Engineer: The target is the inhibitor of trypsin and Hageman factor, from flowering plants.

Target sequence: MASECEGKSSWPELVGVQGEVAAETIKRENPHITTVDIVLEGTSVTKDFYCTRVRVWVDENGIVISVPTIG

Starting nanobody: QVQLQESGGGLVQPGGSLRLSCAASGRTSNIYLVSWFRQAPGKEREFVAVAYWREDKTFYADSVQGRFTVSRDDAKNTVYLQMNSLKPEDTAVYYCAILVRIRRRRHRLYWGQGTQVTVSS

Co-folded model of the target and the binder:
């Protein structure tokens, strides 16, 4: 049985954490993640999917306000 | 908008227990998840626990796993953190935070004022 993406795939514990700290944690906890994009809520992004990327959605103060998830 | 009020903190001996409460008022119809954080003097705020509002999913920091339990009372819009087997390392101001979904891709994070927990002989 094969997983679509390897390793930890979501980080609900990072909601409320500073975006840069969240990015460091994500890369440490899943070494397959090569790209962590810190994105301001409301920004238009592509609708593609990558197993090596996590988008970290933040508010205007840089605080994570969505559960970071592989995609 | 949502307002959060933590309570239940205090001074307790090592090995003791406390239950923290976080009462939410205001526009609480779309709570997505609730988190507990803590901050000790001179340290950064750290994650303690998170629970999804509509699901039986909770996650705990390794340092509190097996000792702390999140529960909620939906009728009162109140979240609890039961803290057992307390250690001096658990001394901190504890904050609750609630993530509310405003619409499809819009969220708002609300924080309580904090409640002090002191574990000391």
């Amino acid at each position: 049985m094969a997983s679509e993406c390897e390793g930890k795939s979501s980080w609900p514990e990072l909601v409320g954490v500073q975006g840069e700290v969240a990015a460091e944690t994500i890369k440490r906890e899943n070494p397959h993640i090569t790209t962590v994009d810190i994105v301001l809520e409301g920004t238009s992004v592509t609708k593609d999917f990558y197993c090596t990327r996590v988008r970290v959605w933040v508010d205007e103060n840089g605080i994570v306000i969505s559960v970071p998830t592989i995609g | 908008q949502v307002q959060l009020q933590e309570s239940g903190g205090g001074l307790v001996q090592p090995g003791g227990s406390l239950r923290l409460s976080c009462a939410a008022s205001g526009r609480t119809s779309n709570i997505y998840l609730v988190s507990w954080f803590r901050q000790a003097p001179g340290k950064e705020r750290e994650f303690v626990a998170v629970a999804y509002w509509r699901e039986d999913k909770t996650f705990y920091a390794d340092s509190v796993q097996g000792r702390f339990t999140v529960s909620r009372d939906d009728a009162k819009n109140t979240v609890y953190l039961q803290m057992n087997s307390l250690k001096p390392e658990d001394t901190a101001v504890y904050y609750c935070a609630i993530l509310v979904r405003i619409r499809r891709r819009r969220h708002r994070l609300y924080w309580g004022q904090g409640t002090q927990v002191t574990v000391s002989s």

Analyst: All structures and binding changes here are computed by a model, not measured.

Engineer: Counting sequentially along each chain, the first swap is V50F in the binder's CDR2, where valine rests against target P12. What happens?

Analyst: It gives a large predicted loss, and the model cannot place the binder reliably. The phenyl ring is probably too big for the space beside the proline.

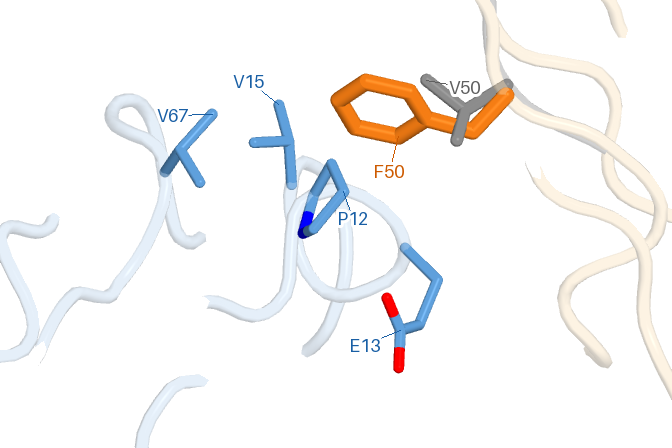
V50F on the parent's pose near target P12, E13, V15 and V67, with the old side chain gray, the new one orange and target residues blue. Throughout, dashed lines are the polar contacts of just the one model drawn; the discussion ignores those that don't recur across predictions.

Engineer: What about R105K in CDR3? That arginine only grazes target E41, V45 and W57.

Analyst: It is predicted to be harmless, with no gain either, so the parent sequence stays. Lysine still brushes E41, and keeping the positive charge may be enough at this peripheral position.

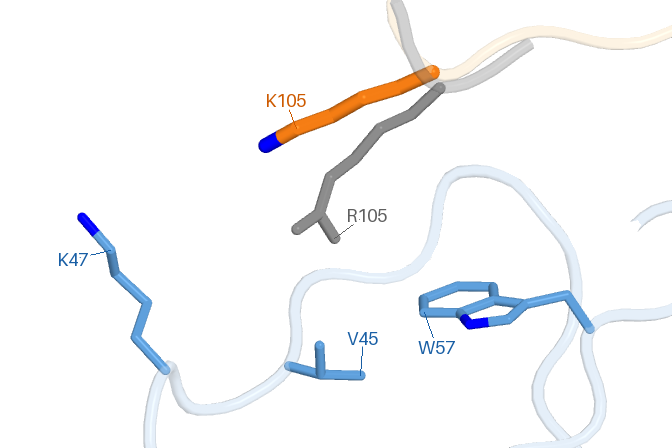
R105K beside target V45, K47 and W57.

Engineer: And Y32D/S35R/Y52L/R105I? In CDR1, Y32 skims target V67 and S35 skims target V15. Y52 in CDR2 leans on target P12, and R105 has those same light contacts.

Analyst: This mutant is expected to reduce affinity sharply and has no dependable pose. A long, charged arginine may fit poorly beside hydrophobic V15, but no swap can be singled out.

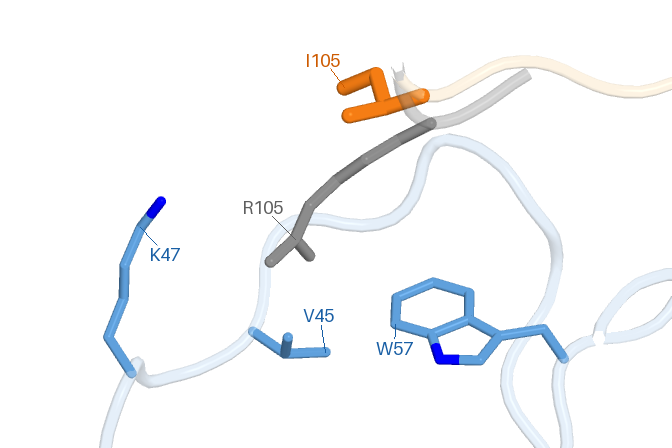
R105I on the parent's pose, with target V45, K47 and W57.

Engineer: Next is Y32F/L99Q/H107D/L109K. Besides Y32 near target V67, it changes CDR3, where L99 contacts target V15 and I65, H107 makes a backbone hydrogen bond with target E41, and L109 touches I65.

Analyst: The predicted loss is large, and the placement becomes uncertain. Polar side chains replace leucines on a hydrophobic patch, and an aspartate arrives near a glutamate. Either could contribute.

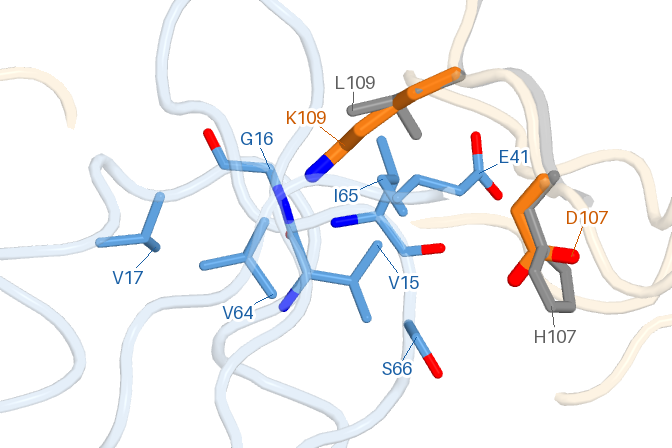
H107D/L109K on the parent's pose, with target V15, G16, V17, E41, V64, I65 and S66.

Engineer: How does L33V fare? This CDR1 leucine sits against target V15.

Analyst: Predicted affinity is essentially unchanged, and the swap is not kept. The binder adopts a different pose in which valine still reaches V15, so a shorter hydrophobic side chain seems adequate.

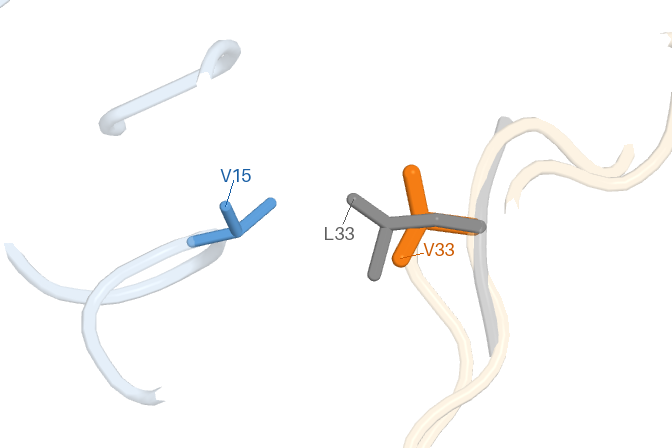
L33V beside target V15, with the old binder laid onto the new pose.

Engineer: F59 in CDR2 also lies against target P12. What does F59N do?

Analyst: It is predicted to be very harmful, leaving no trustworthy pose. Aromatic rings stack well against proline, and a small polar amide probably cannot replace that surface.

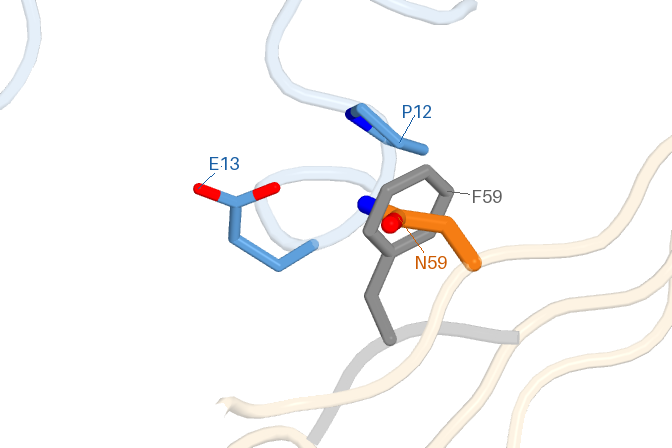
F59N near target P12 and E13.

Engineer: And H107R, at the histidine with the backbone hydrogen bond to target E41?

Analyst: That brings a large predicted loss, with no settled binding arrangement. Opposite charge alone does not secure a pairing with E41. The long side chain may fit this part of the loop badly.

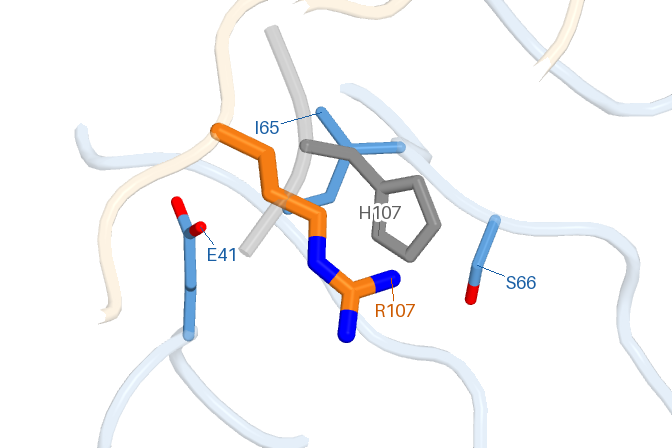
H107R with target E41, I65 and S66.

Engineer: What about Y52W, replacing the tyrosine that leans on target P12?

Analyst: The swap is expected to reduce affinity greatly, and the model finds no convincing pose. Tryptophan is still aromatic, but its larger ring system may crowd the target.

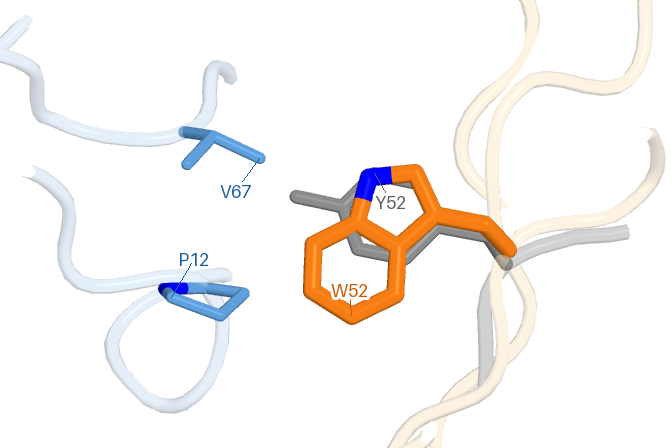
Y52W near target P12 and V67.

Engineer: Then comes L99Y, at the leucine touching target V15 and I65.

Analyst: This is a predicted loss, less severe than the earlier ones, again with an uncertain pose. The space against these branched side chains may be too tight for tyrosine.

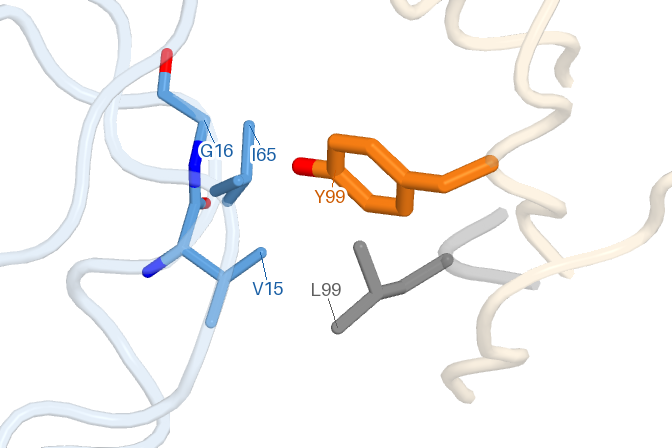
L99Y with target V15, G16 and I65.

Engineer: And L99A, at that same leucine against V15 and I65?

Analyst: It is expected to enhance affinity, and this mutant becomes the parent sequence. Alanine keeps the I65 contact and gives up V15 as the pose shifts. Binder Y32 now hydrogen bonds to target S66, and framework F47 reaches target P12. Binder Y52 leaves P12 and hydrogen bonds to the backbone of target V67. Removing bulk probably lets the surfaces settle together better, which also fits the tyrosine result.

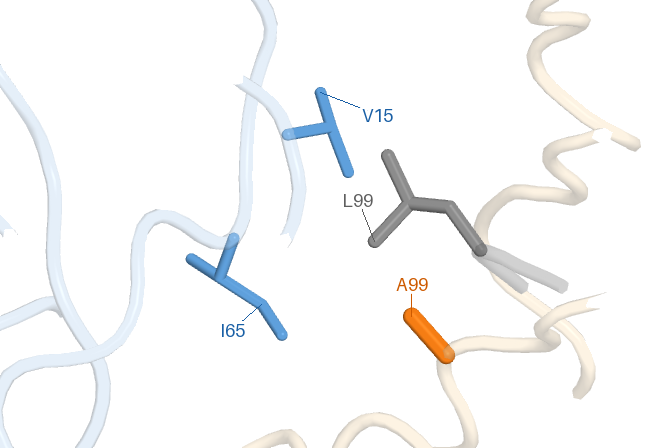
L99A beside target V15 and I65.

Engineer: On that parent sequence, what does K57R do? This CDR2 lysine has no consistent contact with the target.

Analyst: It is predicted to be neutral and is not carried forward. Arginine finds no lasting partner either, so the exchange of positive side chains seems to matter little in this pose.

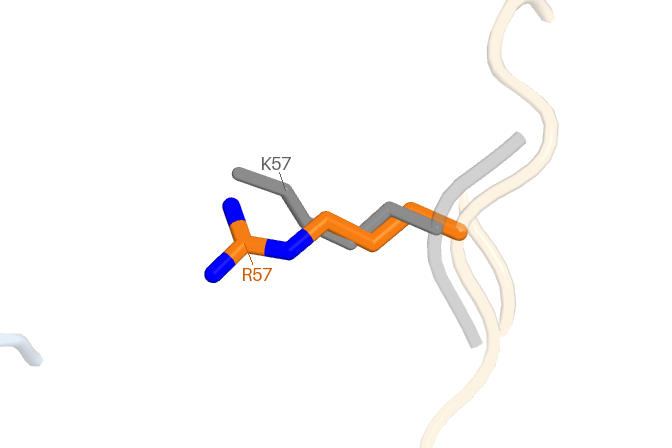
K57R, with no target residue close enough to draw.

Engineer: Next is L33I/R103S/R106P/R108K. L33 contacts target V15. In CDR3, R103 and R106 form salt bridges with target E60, and R106 also rests on target E41 and hydrogen bonds to its backbone. R108 lightly touches target D59, E60, N61 and I65.

Analyst: A large predicted loss follows, with no reliable placement. Losing the salt bridges to E60 is a plausible cause, though the swaps cannot be separated.

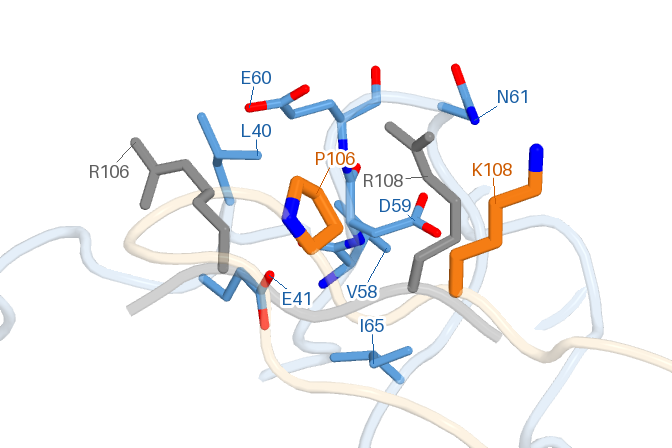
R106P/R108K on the parent's pose, with target L40, E41, V58, D59, E60, N61 and I65.

Engineer: What about I102P? That CDR3 isoleucine makes no regular contact with the target.

Analyst: It is predicted to be very harmful, and the pose becomes doubtful. Contacts do not explain this. Proline restricts the backbone and may distort the loop here.

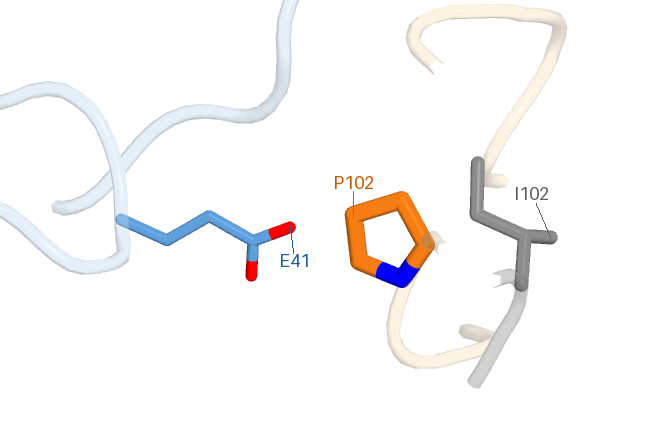
I102P on the parent's pose, near target E41.

Engineer: And R104G, another CDR3 position without a stable target contact?

Analyst: It is expected to reduce affinity steeply, with no dependable pose. No lost contact accounts for it, but glycine may loosen the loop, and the swap removes positive charge from a loop facing acidic residues.

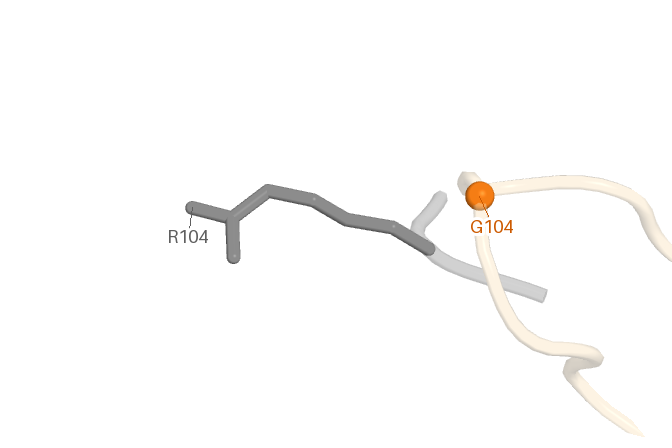
R104G on the parent's pose, with no target residue close enough to draw.

Engineer: How about S35T/R103Y/R106I/L109F? S35 now lacks a regular partner, R103 and R106 pair with target E60, and R106 also holds target E41. L109 grazes target G16, D59, I63, V64 and I65.

Analyst: The mutant shows a large predicted loss and cannot be placed with confidence. Neither tyrosine nor isoleucine can form a salt bridge, which may matter, as may the added bulk at 109.

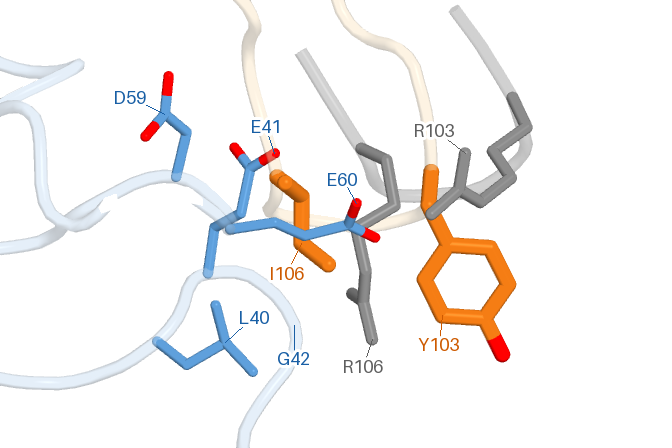
R103Y/R106I on the parent's pose, with target L40, E41, G42, D59 and E60.

Engineer: And L33V/S35N/F59G/R106I? L33 touches target V15, S35 has no regular partner, F59 covers target P12 and V67, and R106 engages target E41 and E60.

Analyst: This is predicted to be very harmful, with the pose unresolved. L33V alone was tolerated in the starting design, so suspicion falls more on the others. Glycine strips away the ring at 59, echoing F59N, but that does not isolate the cause.

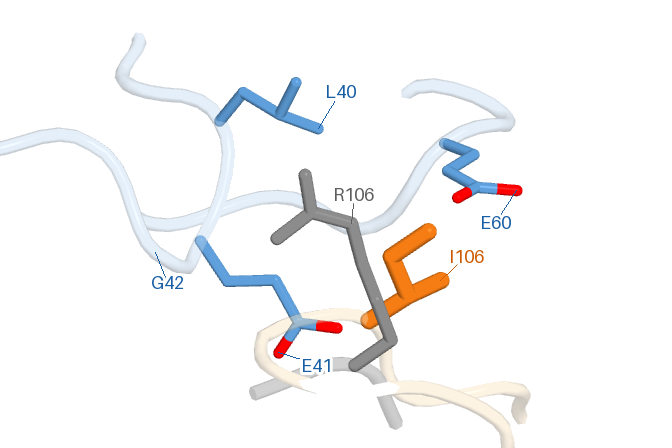
R106I on the parent's pose, with target L40, E41, G42 and E60.

Engineer: What about Y52D/K57R/V100A/H107P? Y52 lies against target V67 and hydrogen bonds to its backbone. K57 and CDR3's V100 have no consistent contacts. H107 hydrogen bonds with target E41 and touches target I65.

Analyst: It gives a large predicted gain and becomes the parent sequence. D52 only brushes target S66, R57 hydrogen bonds to target T69, P107 rests against E41, and A100 still has no regular partner.

Elsewhere, binder S35 meets target V15, R54 forms a salt bridge with E41, and F59 reaches target S10. The Y32 hydrogen bond to S66 disappears, along with the R103 salt bridge and R106 packing at target E60.

Proline may stiffen CDR3 in a useful shape, and a smaller residue at 52 may let CDR2 approach more closely. Neither idea is tested alone, and K57R by itself was neutral, so the credit belongs to the combination.

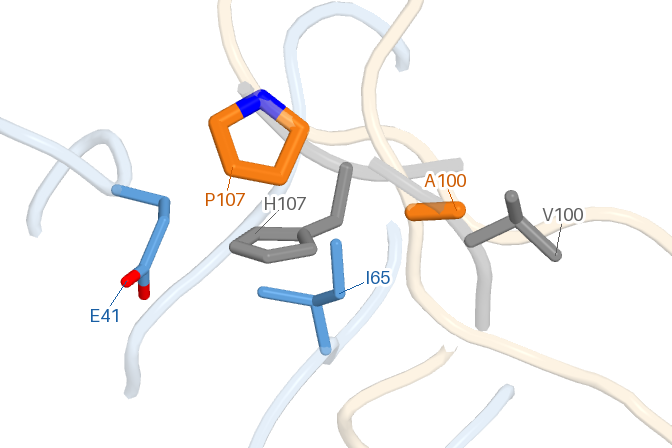
V100A/H107P with target E41 and I65.

Engineer: Which design is best overall?

Analyst: That last mutant, carrying Y52D/K57R/L99A/V100A/H107P. It is expected to enhance affinity greatly over the start, and its interface is predicted with confidence.

Final sequence: QVQLQESGGGLVQPGGSLRLSCAASGRTSNIYLVSWFRQAPGKEREFVAVADWREDRTFYADSVQGRFTVSRDDAKNTVYLQMNSLKPEDTAVYYCAIAARIRRRRPRLYWGQGTQVTVSS

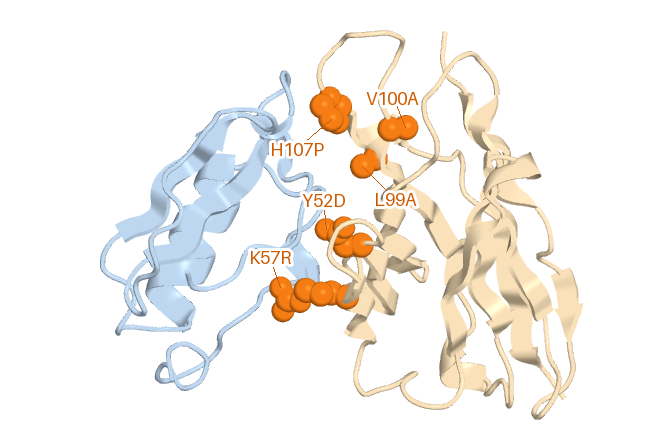
The final complex, with the target pale blue, the binder pale orange and side chains that differ from the start as orange spheres.

Engineer: So what does this target want from a binder?

Analyst: The predictions favor closely fitted, mostly hydrophobic cover over target P12, V15, I65 and V67. Binder F47, V50 and F59 surround P12, with a compact side chain preferred at 50 and an aromatic ring at 59. Small A99 and aliphatic L109 meet I65, S35 and L109 touch V15, and framework W111 lies against target G16.

Around that patch, they favor arginines facing the acidic residues. Binder R54 pairs with target E41, R108 pairs with target E60, and R106 bonds to the E41 backbone, while R57 bonds to target T69. Proline at 107 and aspartate at 52 suit the best combination, though their separate worth is unknown.

The predictions argue against larger rings at 50, 52 and 99, a small polar residue at 59, and arginine at 107. They also disfavor proline at 102 and glycine at 104, where the loop's shape may matter even without direct contact.